# Fitting a nanobody to a nucleotidyltransferase domain

We start with a 118-residue nanobody that sits against its target, a bacterial polymerase beta nucleotidyltransferase domain-containing protein, mainly through CDR2.

The nanobody: EVQLVESGGGLVQAGGSLRLSCAASGFTVSSYFMGWYRQAPGKQRVVVASIMRSGFTAYPDSVKGRFTISRDNAKNTVYLQMNSLKPEDTAVYYCAKYDSGGYEPSHWGQGTQVTVSS

The target: MPALDLPERHLHTLLALLKTHTPQAQVWAYGSRVNGKSHEGSDLDLVLRNPSNLSQDVPGWIELKQALQDSNLPMMVDVHQWSRLPQAFHANIEAGYVCLQV

Predicted starting complex, target first:
Amino acid sequence: MPALDLPERHLHTLLALLKTHTPQAQVWAYGSRVNGKSHEGSDLDLVLRNPSNLSQDVPGWIELKQALQDSNLPMMVDVHQWSRLPQAFHANIEAGYVCLQV
Amino acid sequence: EVQLVESGGGLVQAGGSLRLSCAASGFTVSSYFMGWYRQAPGKQRVVVASIMRSGFTAYPDSVKGRFTISRDNAKNTVYLQMNSLKPEDTAVYYCAKYDSGGYEPSHWGQGTQVTVSS
């Protein structure tokens, strides 16, 4: 399993926000903070997956994005819906991710 | 007004390379998902490269390892580097800007023809 390049204090903040705003979502991190190519300014790439139906949006997405923007996290957090991502991204994300919320 | 202008297409021998450019105006390319699509005669328009706002890229298996999407934010331009070209890559190539939700193309260029001869 790849490791997430994110300081523990920021991970704690992130997990709390995910639980508050999108508790029903499976949440994966991917991209540079997972594949070993990150730096302190790298974006944090997240995808929300609806475990009941991967083709459906996750409720609470807008509220989550707003809460992340208002938080003390120092990097840009890019949150996307699995159901809306172009299909080619699914395989690339599946090739290297960390599950943050089941 | 959003505009996308593709250039760089042409005739090339199999095994050759081309670099397509997509000059964008009316928006900032790094603020949106961008993509390259292609359409062969009688076929559906299909994605061949995508780039997220974060710079994360994706490619279908048919072009993976041969095609590379990139962008130059200072020039507000998106590129498609196409290497090891095959006759089946012959198509009109389109640059696409996705909508503000980030998931569907909302604007297209006029396209640039790529023809790969054997």

In CDR2, M52 and F56 lie against target Y30 and F89, while S54 hydrogen-bonds to target D45. F33 of CDR1 also meets target F89, and CDR3 reaches target R84, L85 and P86. Numbering is sequential along each chain, not by an antibody scheme. Every structure and binding effect here is computed, not measured.

1. We begin with F56→Y. The phenylalanine rests against target Y30, G31, F89, N92 and I93. Relative to the start, the mutation makes a better predicted binder, which becomes the current lead. The ring keeps its neighbours and adds hydrogen bonds to the backbone and side chain of target N92. These probably outweigh two lost contacts, binder K64 with target N92 and binder Y103 with target W61.

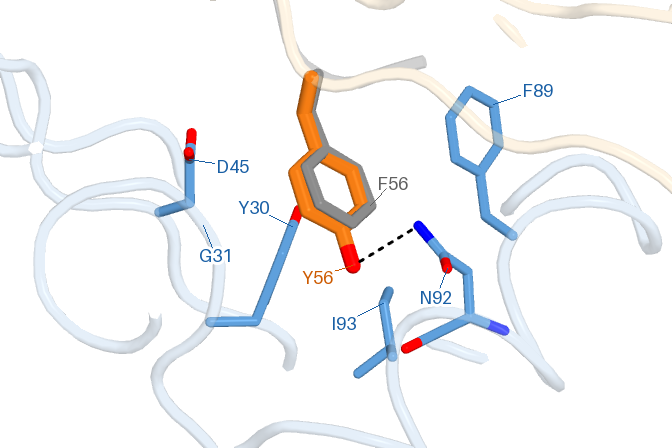
F56→Y, old side chain gray and new orange, with target Y30, F89, N92 and I93 in blue. The close-ups each come from a single predicted structure, whose polar contacts are dashed; the text follows the consensus of the predictions, so the two can differ.

2. Next is M52→Y + G102→F. The methionine touches target Y30, H80, L85 and F89; the CDR3 glycine grazes target R84 and P86. With both introduced, binding is expected to weaken sharply. The nanobody can no longer be placed reliably. Crowding is plausible, but either ring could be responsible.

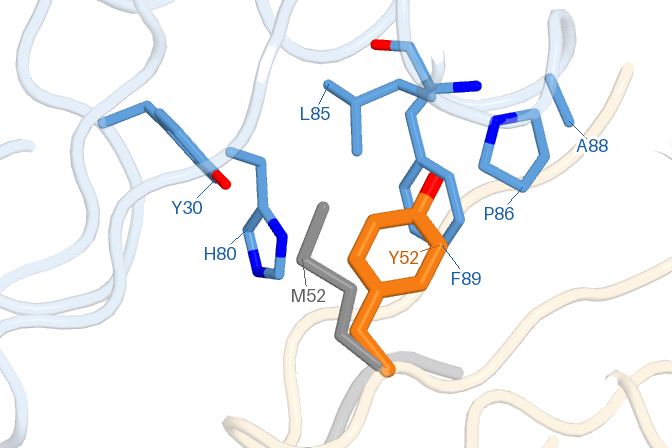
M52→Y laid onto the earlier design's pose, near target Y30, H80 and F89.

3. Y56→W replaces the tyrosine that lies on target Y30 and F89 and bonds to N92. This variant's predicted binding is far weaker than the current lead's. No dependable pose emerges; perhaps the double ring is too large for the site.

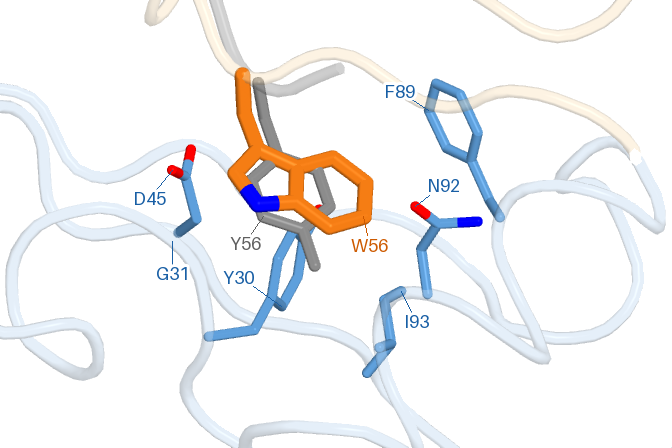
Y56→W with target Y30, F89 and N92.

4. Now take F33→S + T57→I. F33 contacts target H80, L85 and F89, and T57 in CDR2 makes a backbone hydrogen bond to target N92. Relative to the current lead, the pair makes a poorer predicted binder. The backbone bond survives and binder R53 gains target M76, but S33 has no stable contact and binder Y56 loses one bond to target N92. I suspect the missing ring, though the mutations are not separated.

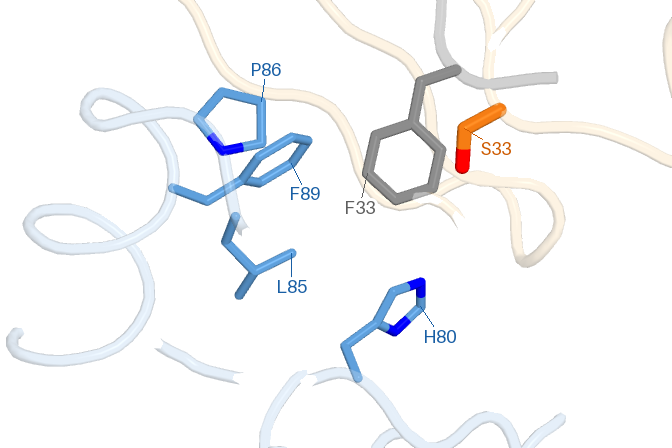
F33→S with target H80, L85 and F89.

5. R53→S removes a CDR2 arginine that forms a salt bridge with target D78. If we introduce it, predicted binding stays about the same, and we keep the current lead. The serine makes no lasting contact, and binder M52 and A58 lose target H80 and A88, respectively. The bridge may barely repay the cost of stripping water from its charges.

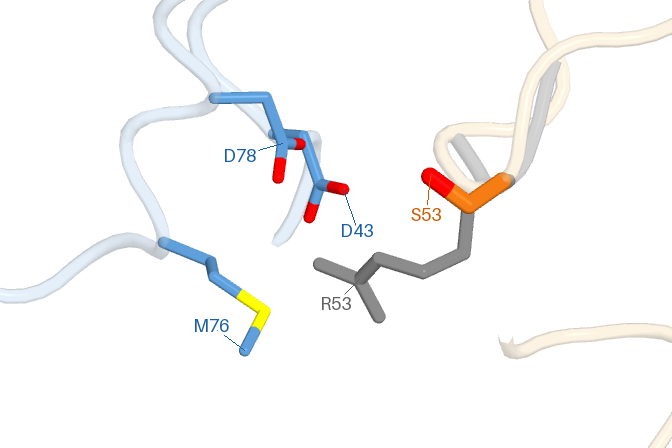
R53→S with target D43, M76 and D78.

6. Y56→L puts a branched chain where the ring meets target Y30, F89 and N92. This variant's computed binding is much weaker than the current lead's. Its placement is uncertain, but the result suggests that hydrophobicity cannot substitute for the flat ring.

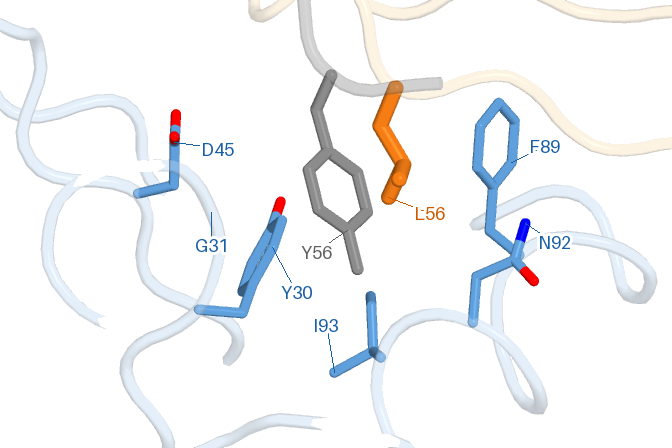
Y56→L with target Y30, F89 and N92.

7. Consider M52→L + Y103→I. M52 lies against target Y30, H80, L85 and F89, and Y103 in CDR3 against target R84. Together they make a better predicted binder than the current lead, and both carry forward. L52 keeps all but target L85, I103 keeps target R84, and binder R53 gains target M76. Binder F33 loses target L85, and Y56 one bond to target N92. Compact side chains may fit better, though the contacts do not explain the gain.

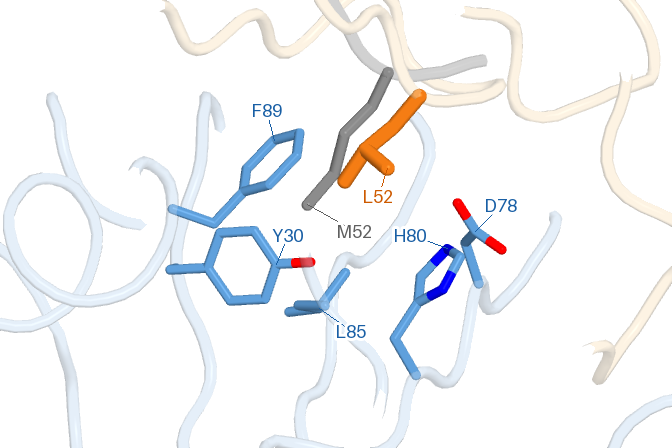
M52→L with target Y30, H80 and F89.

8. In F33→W + A58→I, the phenylalanine starts against target H80, P86 and F89, and the CDR2 alanine against target A88 and F89. With these introduced, binding is predicted to fall steeply. No trustworthy arrangement is found. Either larger residue might crowd target F89.

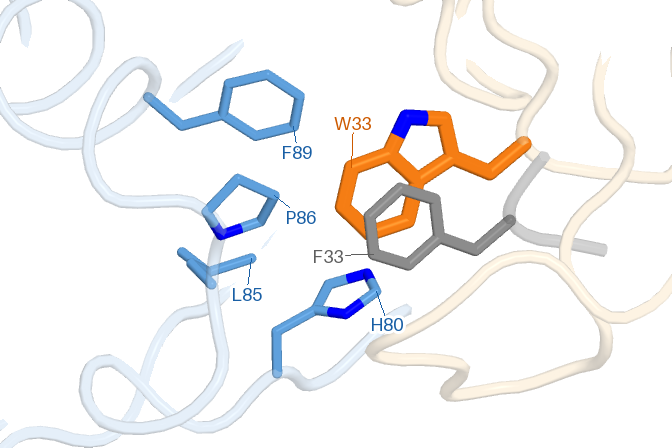
F33→W with target H80, P86 and F89.

9. Y98→P changes a CDR3 tyrosine that only brushes target P86. This variant's predicted binding is stronger than the current lead's, so it takes over. Proline has no persistent target contact, but binder I103 now reaches target L85. Proline restricts the backbone and may favor a useful loop shape.

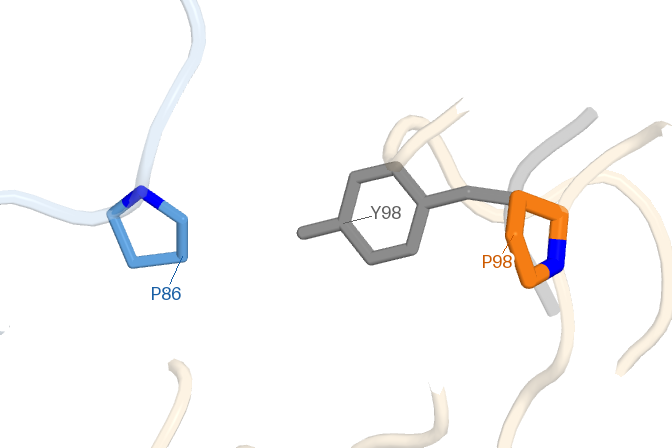
Y98→P with target P86.

10. G101→Y adds a ring where CDR3 lightly touches target W61, K65 and H80. Relative to the current lead, it makes a poorer modelled binder. The tyrosine does settle against target K65, so the cost may lie in losing glycine's backbone freedom.

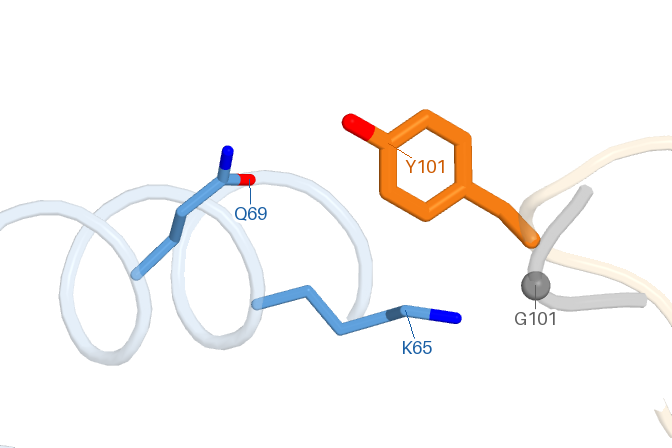
G101→Y with target K65 and Q69.

11. I103→W replaces an isoleucine now nestled against target H80, L85 and P86. If it is introduced, binding is expected to weaken greatly. Tryptophan trades those contacts for packing against target R84 and a hydrogen bond to its backbone. It seems too bulky to sit where isoleucine does.

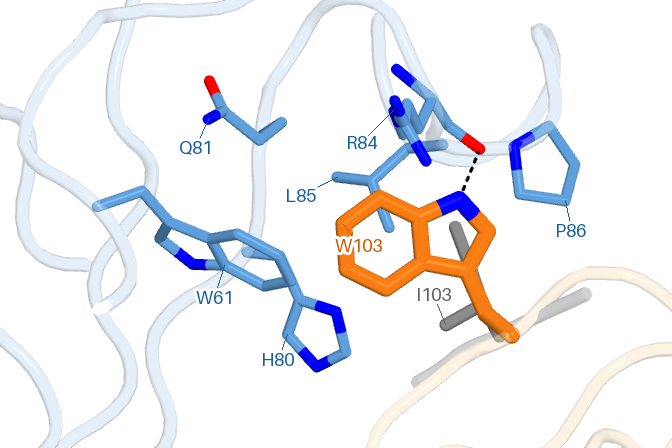
I103→W with target H80, R84, L85 and P86.

12. I103→S + P105→V changes that same isoleucine and a CDR3 proline with no regular target contact. This variant's predicted binding is far below the current lead's. We get no reliable pose; lost hydrophobic packing, a looser loop, or both could be responsible.

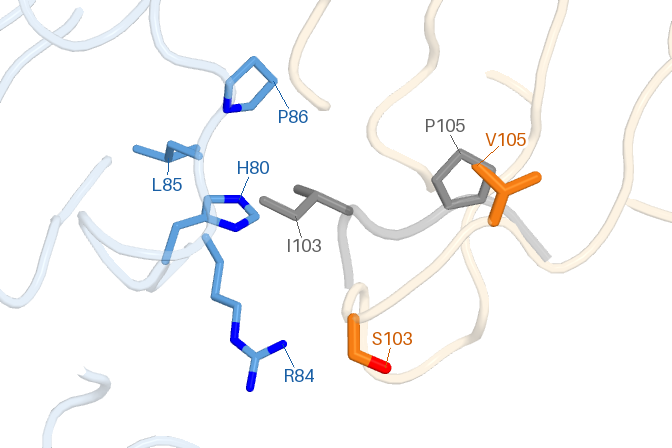
I103→S + P105→V laid onto the earlier design's pose, near target H80, R84 and L85.

13. F33→I swaps the CDR1 ring lying on target P86 and F89. Relative to the current lead, it makes a much poorer predicted binder. The complex is left ill defined. Lost packing is probably only part of it, since the serine-containing variant suffers less; branching may also fit badly.

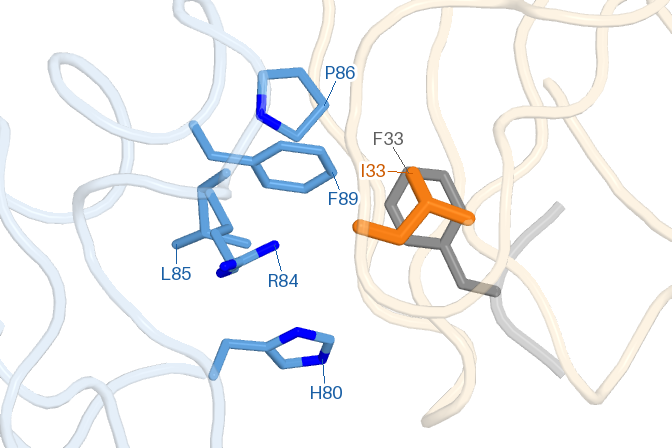
F33→I with target H80, P86 and F89.

14. I103→V trims one carbon from the side chain touching target H80, L85 and P86. With it introduced, binding is predicted to improve, and this becomes the current lead. Valine contacts target H80, R84 and L85, and binder E104 gains a salt bridge to target R84. The smaller residue may let the loop settle more favorably.

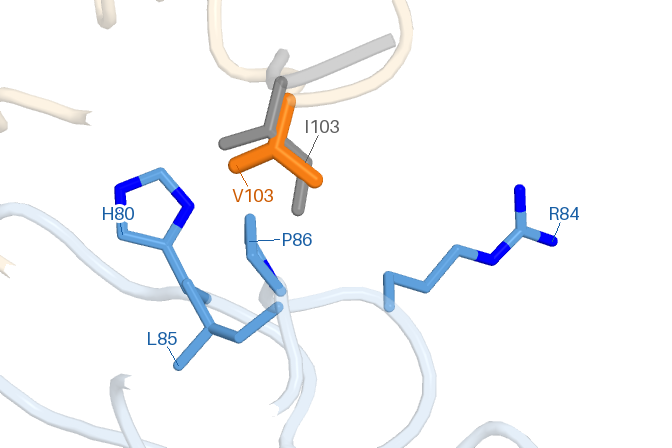
I103→V with target H80, R84 and L85.

15. T57→L alters the CDR2 residue whose backbone bonds to target N92. This variant's computed binding is on par with the current lead's, so threonine stays. The bond persists, presumably because it does not depend on the side chain.

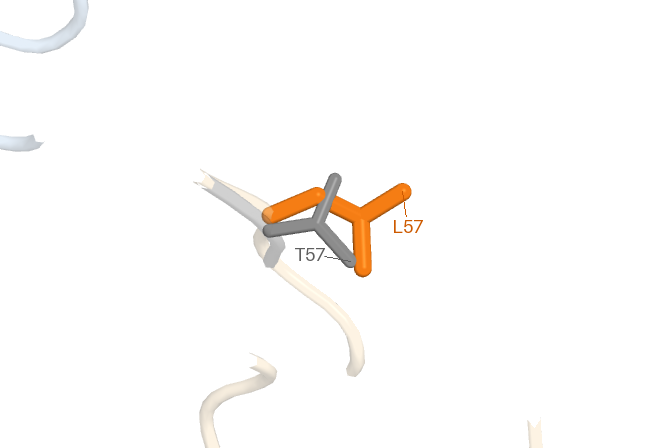
T57→L, with no target residue close enough to draw.

16. Now L52→V + S54→D. The leucine touches target Y30 and F89; the serine touches target D43 and hydrogen-bonds to D45. Relative to the current lead, the pair makes a far poorer predicted binder. No convincing pose results. Aspartate beside two target aspartates probably brings repulsion, though valine's shorter reach could also matter.

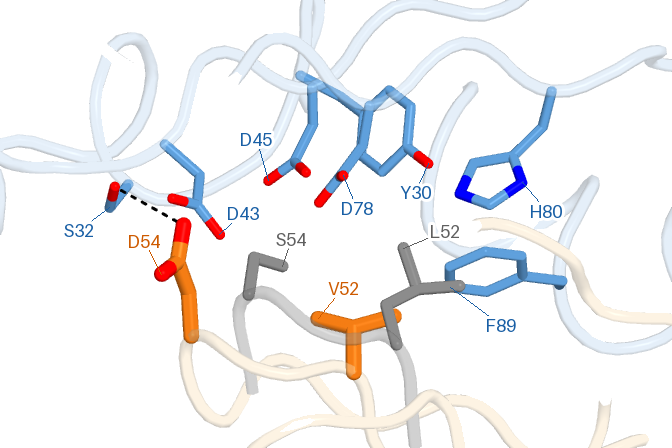
L52→V + S54→D with target Y30, D43, D45 and F89.

17. S50→M lengthens a CDR2 serine that rests against target F89. If we introduce it, predicted binding weakens markedly. Methionine touches target P86, A88 and F89, but binder R53, V103 and E104 lose target M76, H80 and R84, respectively. It may act as a wedge.

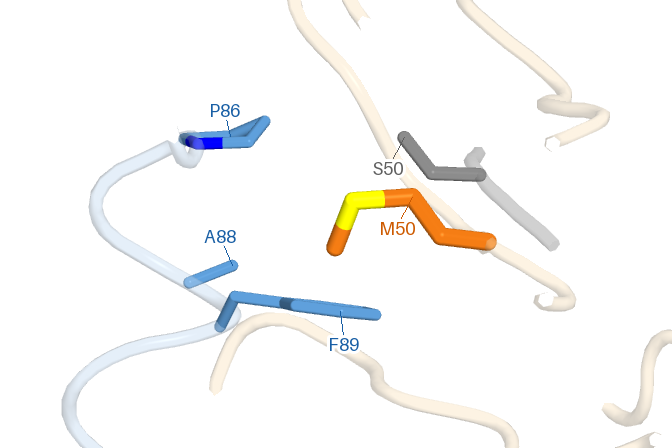
S50→M with target P86, A88 and F89.

18. S50→I puts a branched residue at that same contact with target F89. This variant's modelled binding is far weaker than the current lead's. Isoleucine keeps the contact, but binder F33 loses its own with target F89. Binder R53 switches its salt bridge from target D43 to D78, and binder A58 and Y59 gain target N92. Added bulk seems to shift the interface.

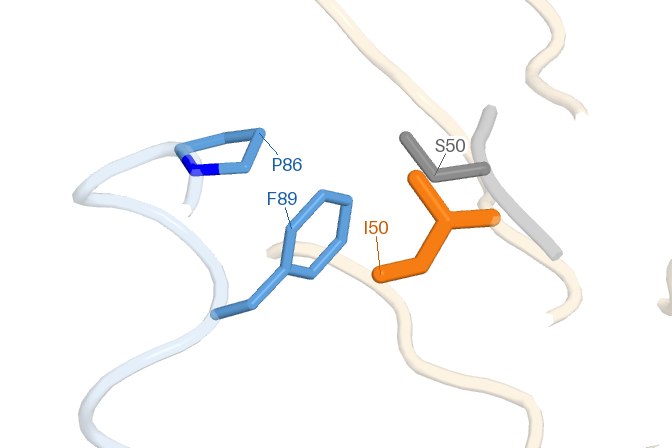
S50→I with target P86 and F89.

19. Y56→A removes the tyrosine that meets target Y30, G31 and F89 and bonds to the backbone of target N92 and I93. Relative to the current lead, it makes a poorer predicted binder. Alanine only grazes target F89, which binder F33 also loses. Lost packing is the likely cost, though the contacts do not explain why leucine fares worse.

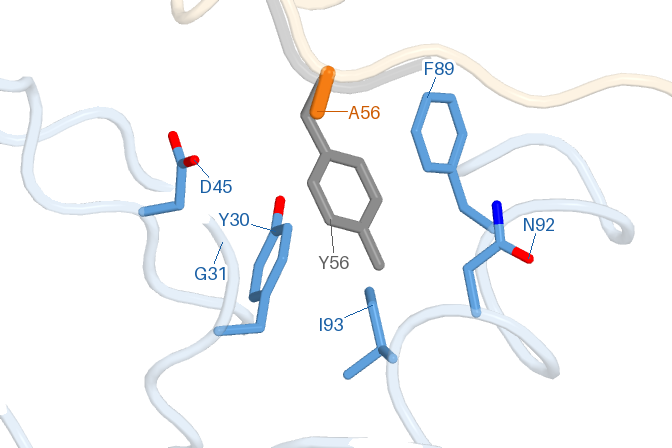
Y56→A with target Y30, F89, N92 and I93.

The best design overall is variant 14, carrying M52→L + F56→Y + Y98→P + Y103→V. It is predicted to bind far better than the start, with a confidently modelled interface.

Its sequence: EVQLVESGGGLVQAGGSLRLSCAASGFTVSSYFMGWYRQAPGKQRVVVASILRSGYTAYPDSVKGRFTISRDNAKNTVYLQMNSLKPEDTAVYYCAKPDSGGVEPSHWGQGTQVTVSS

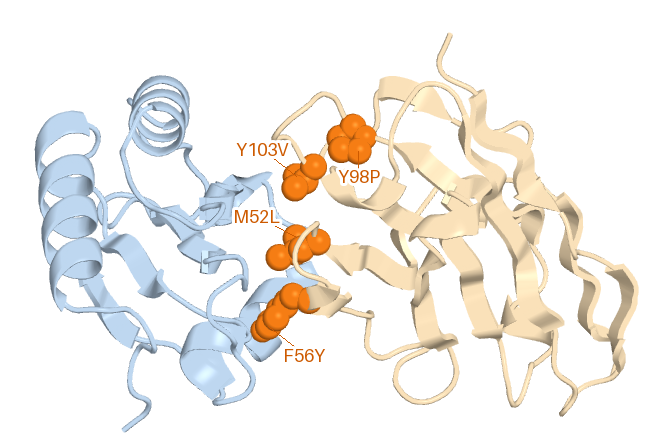
The final complex, target pale blue and binder pale orange, with side chains that differ from the start as orange spheres.

So what does this target want? The predictions favor a close fit around target F89, supplied by binder F33, S50, L52, Y56 and A58. Position 56 does best with tyrosine, which combines a flat ring with hydrogen bonds to the target backbone. Position 33 favors phenylalanine, and position 50 a small serine. Leucine suits 52 and serine suits 54, beside the target's aspartates, although both positions are changed only in paired mutations.

In CDR3, the predictions favor proline at 98, glycine at 101 and a compact hydrophobic valine at 103, with E104 pairing with target R84. Binder positions 53 and 57 appear more tolerant. The things to avoid are tryptophan at 56 or 103, aliphatic replacements for the rings at 33 and 56, bulk at 50, and probably negative charge at 54.